# Reading a toxin's surface through changes in a small helical binder

The target is a type II toxin-antitoxin system toxin of the PemK/MazF family, from an unclassified Paenibacillus. Many toxins of this family cut RNA.

Target sequence: MAFKQGTVVLIPFPFSDLTGLKQRPALVMCSEESQQETRQVICMMITSTAATLSTDYSLTSWQQSGLLKPSVVKVNRIFTINSDLVKRAMGELPGHDVEQIKLRLFQILGFQNEKD

The binder is a 72-residue minibinder, and this is where it started.

Starting binder: NPPYTLEDFKRDMRRLIRENPLLANYLALLRDEVVATFEKGVRQGASPATLEAYLRRAIAFIEEIVEKSRRQ

Predicted structure:
């Protein structure tokens, strides 16, 4: 199954405390075409800890995405998992959040904005 | 018989990352979360037995994820 870019998904993750949860949210930021070709999803880490880097993005509408806490996307914490490991979609970020995350990704990768 | 330590966990994670390069960044995130949770448990006074049990559950969980990925 392919996920729309900007989808918040649940992924397997070890216990977050000594007795804890087995899953956490992550943000899908790859194309559906890439997912279909590779059977993999490229994700960014989502955390509830405060932003510390200039490229961290504090979500403005986290409730709309199914997140239960104020959340930060760590744009530099990019990882790949097999698409079959995704447990389910929680929701989608609104377009303005997705655009801000794309800008930060371009900054991290060293791309210049073509419209500038 | 011998205890399973944080260093044993880190060694096992280095092996899993080496063997599964497509998952390397994901496995590194899982490792970092386990290390952080372990260290928090130490600061909160968790017993050595509780900490070891956590590490054993964590590595088993991660190995299951890796095995599922390899079958695909």
């Amino acid at each position: 199954m392919a996920f729309k870019q900007g989808t918040v998904v649940l992924i397997p993750f070890p216990f977050s405390d000594l007795t804890g949860l087995k899953q956490r949210p992550a943000l899908v930021m790859c194309s559906e075409e890439s997912q279909q070709e590779t059977r993999q999803v490229i994700c960014m880490m989502i955390t509830s800890t405060a932003a510390t880097l200039s490229t961290d993005y504090s979500l403005t509408s986290w409730q709309q995405s199914g997140l239960l806490k104020p959340s930060v996307v760590k744009v530099n914490r990019i990882f790949t998992i097999n698409s079959d490991l995704v447990k389910r979609a929680m929701g989608e970020l609104p377009g303005h959040d997705v655009e801000q995350i794309k800008l930060r990704l371009f900054q991290i990768l060293g791309f210049q904005n073509e419209k500038d | 018989n011998p205890p399973y330590t944080l260093e044993d966990f880190k060694r096992d994670m280095r092996r899993l990352i080496r063997e599964n390069p497509l998952l390397a960044n994901y496995l590194a995130l899982l490792r970092d979360e386990v290390v952080a949770t372990f260290e928090k448990g130490v600061r909160q006074g968790a017993s050595p037995a509780t900490l070891e049990a956590y590490l054993r559950r964590a590595i088993a969980f991660i190995e299951e994820i890796v095995e599922k990925s390899r079958r695909q």

Every structure and every outcome you will hear about came out of a computer; none was measured at the bench.

Let me walk you over the site. On the target, a loop carrying F13, P14 and F15 sits beside strands that contribute P12, M45, F79 and I81. Around this greasy patch lie positive charges, R24, R77 and K22, and at one edge are D84 and L85. The binder covers it with two helices. From helix 2, Y26, L29 and L30 faced the patch, with D32 and E33 near the target's arginines. From helix 3 came Y54, F61 and I65, and Q72 followed at the tail.

In each round, changes were made to the running best, meaning the best design so far. Try to guess each outcome before I give it.

## Round 1: L30M

The binder's L30, on helix 2, packed against the target's F13 and P14. Here it became methionine.

Introduced into this binder, L30M was predicted to be a large improvement for binding, and it became the running best. M30 touched the same two target residues, while neighbouring Y26 picked up F13 and L29 picked up M45. Two hydrogen bonds near the binder's tail, from S69 and Q72, were lost. Methionine is long, flexible and still greasy, which may have suited this surface better.

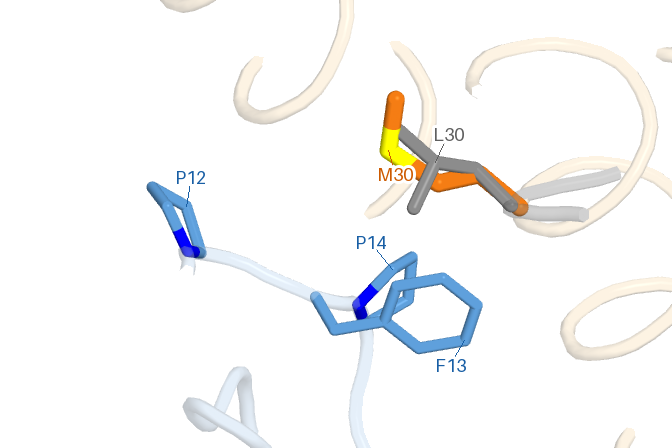
Close-up of L30M, with the old side chain in gray, the new one in orange, and the target's P12, F13 and P14 in blue. In every panel, a dashed line is a polar contact in that particular model; the text counts only contacts that most of the models share.

## Round 2: M30F + F61L

M30 rested on the target's F13 and P14. F61, on helix 3, covered P12, F13, P14 and L21. One position gained a ring and the other lost one.

The M30F + F61L variant was scored, and the predicted verdict was detrimental. The running best stayed. F30 kept both of its contacts, but L61 held only L21, and Y54 lost its hydrogen bond to the backbone of F15. The smaller leucine probably covered less of the patch, though this pair cannot divide the blame.

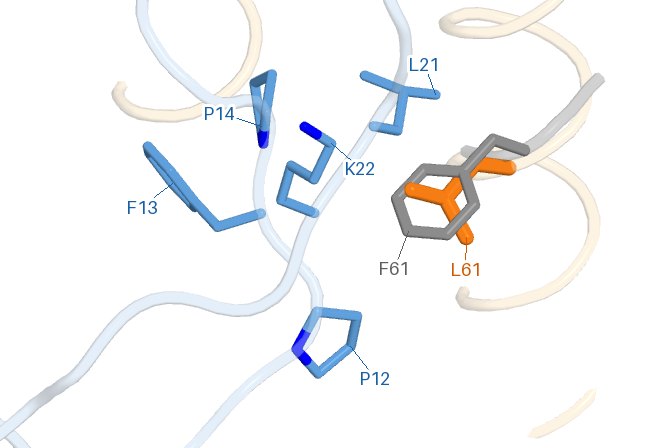
Close-up of the F61L change, with the target's P12, F13, P14, L21 and K22.

## Round 3: L22I + Y54W

L22, in the loop before helix 2, only grazed the target's Q40 and T80. Y54, on helix 3, hydrogen-bonded to the backbone of F15 and packed on L18.

Model output for L22I + Y54W: improved predicted binding to the target. Both changes were carried forward. I22 still only grazed the same residues, and W54 packed on F15 without the hydrogen bond. The contacts don't explain the gain, and nothing here says which change brought it.

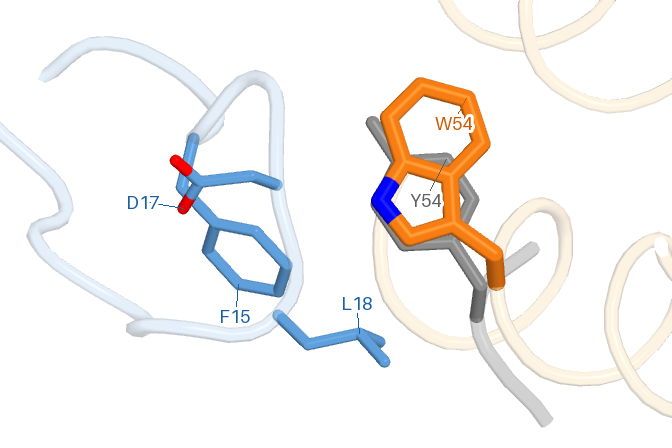
Close-up of Y54W, with the target's F15, D17 and L18.

## Round 4: L29K

L29 sat in the middle of helix 2, against the target's F13, M45, R77 and F79. Lysine brought a positive charge there.

Introduced into this binder, L29K was a predicted setback for binding, so the running best held. K29 still reached all four residues, but its charge now lay close to R77, which is also positive. Like charges repel, and a charged group is poorly suited to greasy neighbours; either could account for the loss.

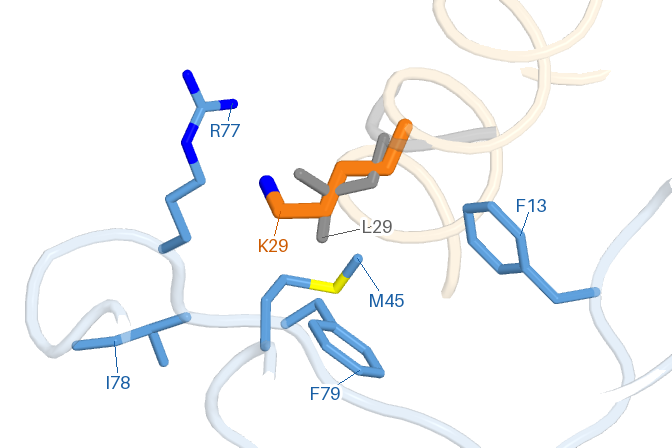
Close-up of L29K, with the target's F13, M45, R77, I78 and F79.

## Round 5: E33L + F61M

E33, on helix 2, packed on the target's F13 and S16. F61 lay across P12, F13, P14 and K22. Both became flexible, uncharged side chains.

The E33L + F61M variant was scored, and the verdict was strongly detrimental, as predicted binding goes. The running best stayed. L33 kept F13, while M61 gave up all four of the old contacts and packed on L21 instead. Losing the aromatic ring is a plausible cause, but the loss of E33's negative charge came with it.

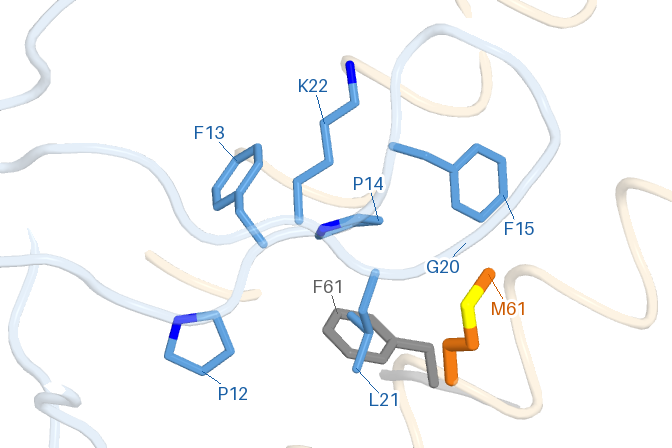
Close-up of F61M, with the target's P12, F13, P14, F15, G20, L21 and K22.

## Round 6: F61L

Now F61 changed alone, with the same starting contacts: the target's P12, F13, P14 and K22.

Model output for F61L: impaired predicted binding to the target, and no change to the running best. L61 held P14 and added L21, but lost P12, F13 and K22. Leucine is smaller and has no ring, so it likely filled this spot less well.

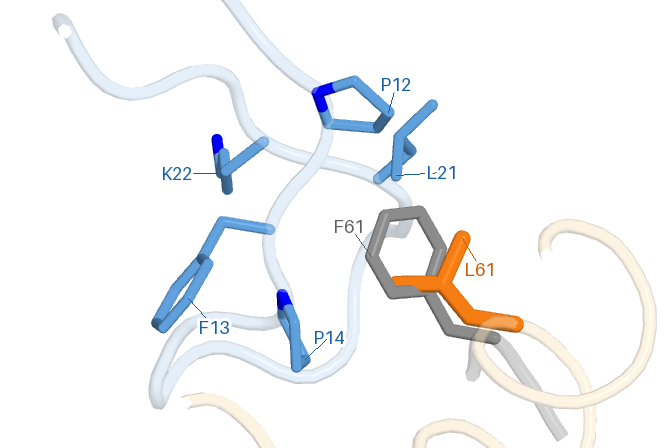
Close-up of F61L on its own, with the target's P12, F13, P14, L21 and K22.

## Round 7: Y26V

Y26, on helix 2, did two jobs. It hydrogen-bonded to the backbone of the target's P12 and packed on F13, F79 and I81.

Introduced into this binder, Y26V was predicted to be a setback for binding. The running best stood. V26 kept only F79, though nearby I22 and L23 gained contacts with Q40 and I81. Valine has neither a hydroxyl nor a ring, so it could replace neither the hydrogen bond nor the broad packing.

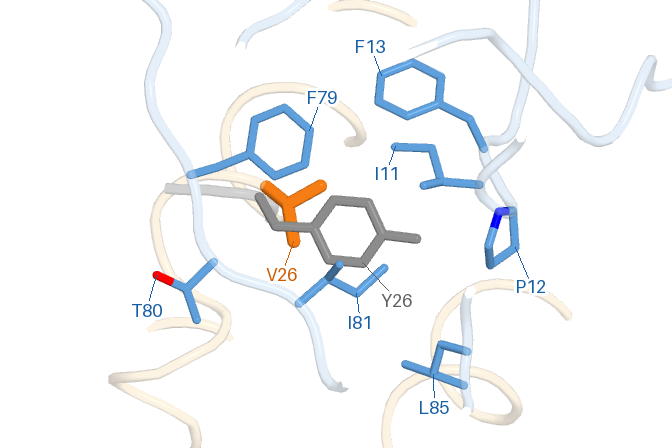
Close-up of Y26V, with the target's I11, P12, F13, F79, T80, I81 and L85.

## Round 8: M30T

M30 packed on the target's F13 and P14. Threonine is shorter and partly polar.

The M30T variant was scored, and the predicted verdict was detrimental; the running best was kept. T30 still touched F13 and P14, but L29 lost its contact with F13. Threonine probably offered those two residues less greasy surface.

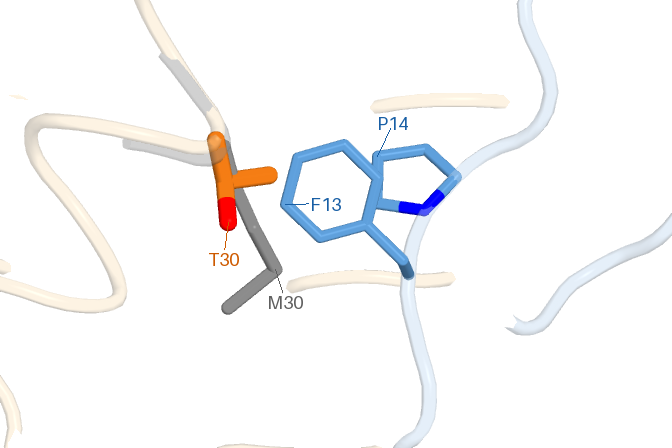
Close-up of M30T, with the target's F13 and P14.

## Round 9: L29D + M30A

L29 covered the target's F13, M45, R77 and F79, and M30 covered F13 and P14. This time position 29 received a negative charge, while its neighbour shrank.

Model output for L29D + M30A: badly impaired predicted binding to the target. The running best stayed. D29 did form salt bridges with R24 and R77, yet lost F79, and A30 kept its two contacts with a much smaller side chain. The new salt bridges evidently didn't compensate, perhaps because a charge fits poorly among greasy residues.

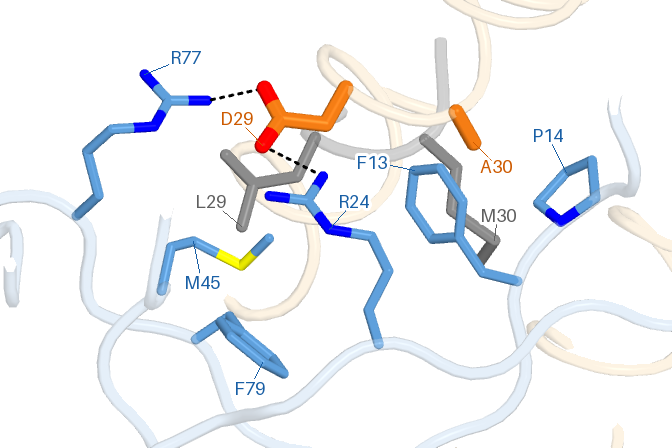
Close-up of L29D + M30A, with the target's F13, P14, R24, M45, R77 and F79.

## Round 10: M30V + Q72R

M30 sat on the target's F13 and P14. Q72, at the binder's tail, packed on D84.

Introduced into this binder, M30V + Q72R was a predicted setback for binding, and the running best remained. R72 made a salt bridge with D84, and V30 kept its contacts, but Y26 and L29 both lost F13. Valine's shorter side chain may have weakened the centre more than the new charge pair helped the edge.

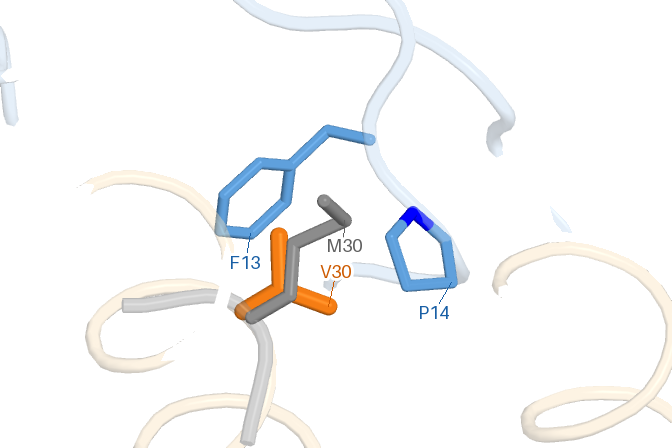
Close-up of M30V, with the target's F13 and P14.

## Round 11: I22V + F61L

I22 grazed the target's Q40 and T80, while F61 packed on P12, F13, P14 and K22.

The I22V + F61L variant was scored, and the predicted verdict was detrimental, leaving the running best in place. V22 packed on T80, but L61 was left with L21 alone. F61L had already lost by itself, so the smaller side chain at 61 is the likelier cause, and I22V remains unjudged.

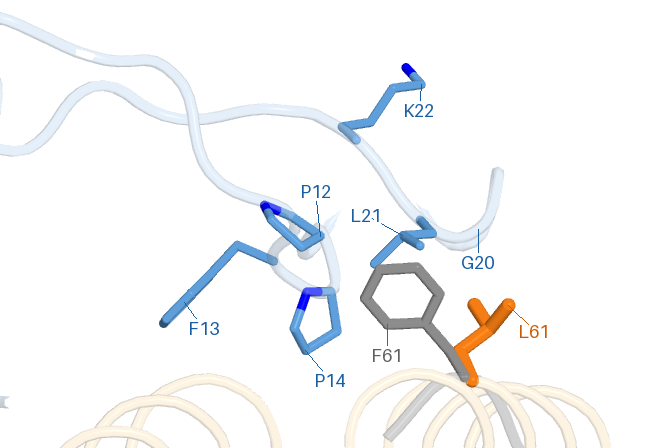
Close-up of F61L as made alongside I22V, with the target's P12, F13, P14, G20, L21 and K22.

## Round 12: Y26V + W54Y

Y26 held the backbone of the target's P12 and packed on F13, F79 and I81. W54 packed on F15.

Model output for Y26V + W54Y: severely impaired predicted binding to the target. The running best was unchanged. Y54 regained the hydrogen bond to F15's backbone and the contact with L18, while V26 kept F79 and I81 but lost P12 and F13. The missing tyrosine at 26 probably mattered again, and the regained hydrogen bond at 54 did not rescue the design.

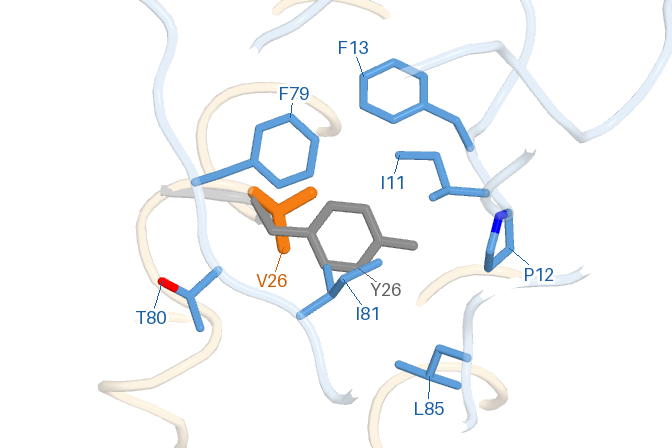
Close-up of Y26V as made alongside W54Y, with the target's I11, P12, F13, F79, T80, I81 and L85.

## Round 13: W54A

W54, on helix 3, packed on the target's F15. Alanine removed nearly the whole side chain.

Introduced into this binder, W54A was predicted to be a roughly neutral change for binding, and the running best was kept. A54 still touched F15, and the binder's V34, T37 and A58 moved onto it too. Those neighbours may have made up for the lost ring.

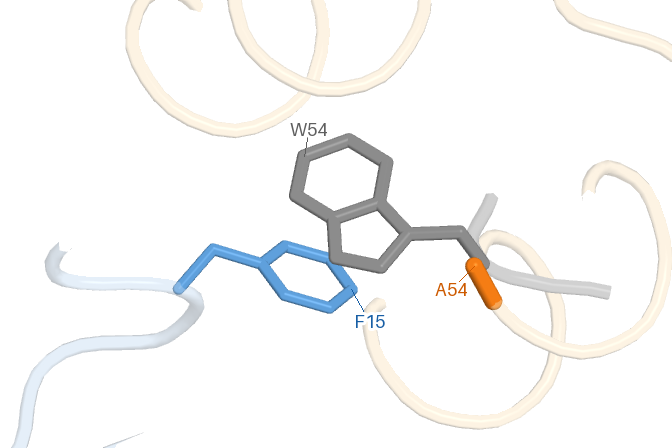
Close-up of W54A, with the target's F15.

## Round 14: F61L + I65L

F61 packed on the target's P12, F13, P14 and K22. I65, one turn along helix 3, touched P12 and L85.

The F61L + I65L variant was scored, with a detrimental verdict for predicted binding. The running best stayed. L65 kept its contacts and added L21, but L61 moved to G20 and L21. The wider reach at 65 evidently didn't offset the loss of the ring at 61.

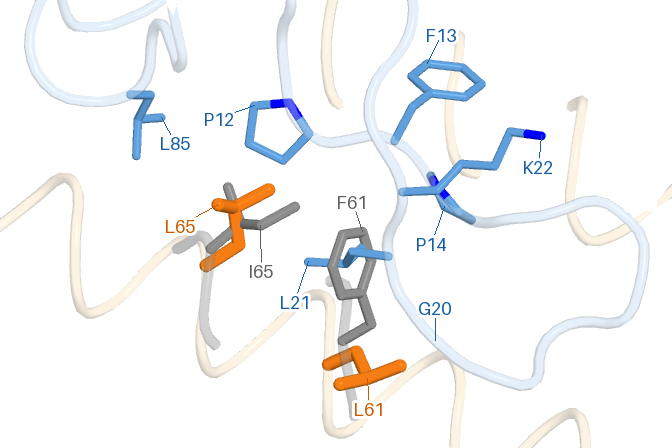
Close-up of F61L + I65L, with the target's P12, F13, P14, G20, L21, K22 and L85.

## Round 15: L29W + M30Y

L29 met the target's F13, M45, R77 and F79, and M30 met F13 and P14. Both became large aromatics.

Model output for L29W + M30Y: greatly impaired predicted binding to the target, with the running best kept. W29 swapped R77 for R24, Y30 held only P14, and F61 lost F13, P14 and K22. Two bulky side chains may have crowded the centre, though their effects can't be separated.

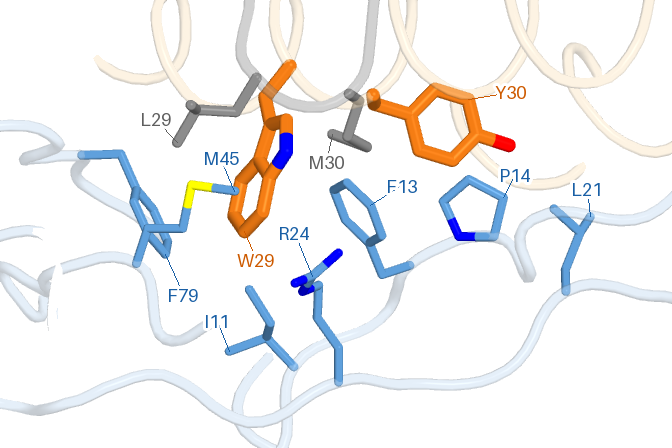
Close-up of L29W + M30Y, with the target's I11, F13, P14, L21, R24, M45 and F79.

## Round 16: Y26L + L29R

Y26 bonded to the backbone of the target's P12 and packed on F13, F79 and I81. L29 packed on F13, M45, R77 and F79.

Introduced into this binder, Y26L + L29R was a large predicted setback for binding, and the running best stayed. The model could not settle on a reliable arrangement, so there are no new contacts to interpret. Losing tyrosine's hydroxyl and placing a positive charge near R77 are both plausible causes.

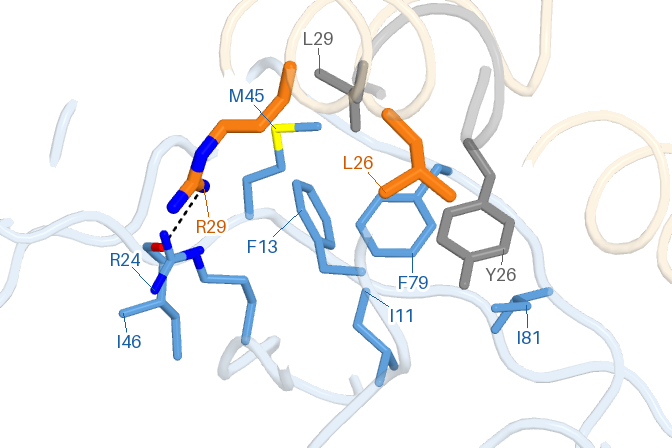
Close-up of Y26L + L29R, with the target's I11, F13, R24, M45, I46, F79 and I81.

## Round 17: W54M + I65V

W54 packed on the target's F15, and I65 touched P12 and L85.

The W54M + I65V variant was scored, and the predicted verdict was beneficial. Both changes entered the running best. M54 had no lasting contact with the target, and V65 kept L85 but not P12. The contacts don't explain this gain, and the pair leaves its source open.

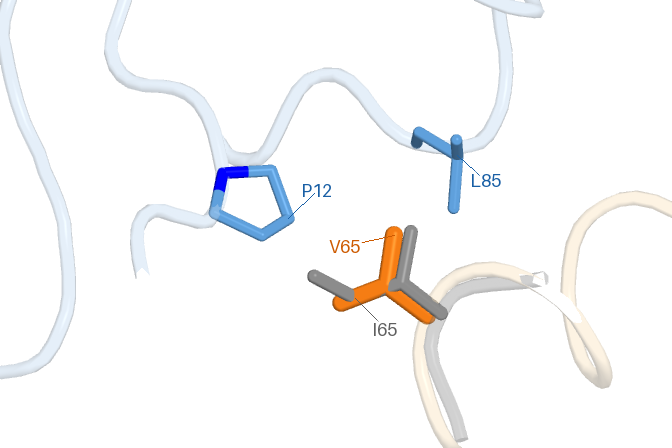
Close-up of I65V, with the target's P12 and L85.

## Round 18: D32G + V65L

D32, on helix 2, formed a salt bridge with the target's R77. V65 packed on L85.

Model output for D32G + V65L: impaired predicted binding to the target, so the running best stood. G32 made no lasting contact, and L29 lost R77 as well. L65 touched both P12 and L85. The lost salt bridge is a reasonable suspect, but V65L was not tested separately.

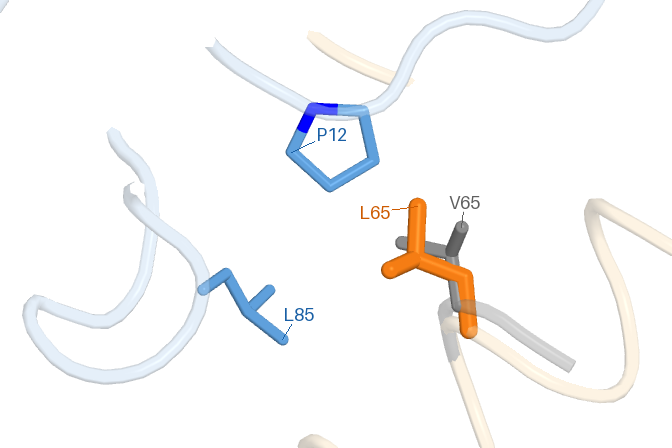
Close-up of V65L, with the target's P12 and L85.

## The final design

The overall best was the design from round 17. It differs from the start by L22I, L30M, Y54M and I65V, and was predicted to bind far better.

Final binder: NPPYTLEDFKRDMRRLIRENPILANYLALMRDEVVATFEKGVRQGASPATLEAMLRRAIAFIEEVVEKSRRQ

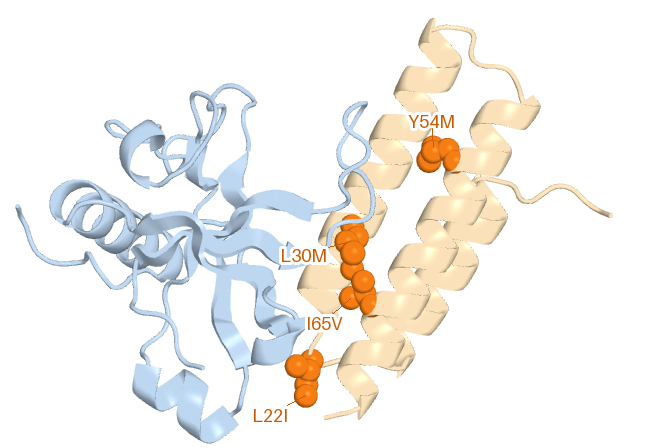
The whole final complex, with the target in pale blue, the binder in pale orange, and the side chains that differ from the start as orange spheres.

## What this target wants from a binder

The predictions favor a greasy, well-shaped centre on helix 2. Position 26 wants tyrosine, which can both bond to P12's backbone and pack on F13, F79 and I81; valine lost alone, and leucine lost in a pair. Position 29 wants an uncharged, mid-sized greasy side chain. Lysine lost alone, while aspartate, arginine and tryptophan lost in pairs. Position 30 favors methionine: leucine was much weaker and threonine lost alone, while the evidence against phenylalanine, alanine, valine and tyrosine comes only from pairs.

On helix 3, keep phenylalanine at 61, over P12, F13, P14 and K22. Leucine lost there alone, and methionine lost in a pair. Position 54 looks forgiving, since tryptophan and alanine came out about level. Position 65 needs something greasy beside L85. Valine is in the best design, but its advantage over isoleucine or leucine was never isolated.

Around the rim, an acid at 32 suits R77, although its removal was tested only alongside another change. N25, whose side chain bonds to the backbone of I78, was never varied, so keeping it is simply prudent. Above all, avoid trading the greasy centre for charge: new salt bridges at 29 and 72 appeared in designs that were still predicted to bind worse.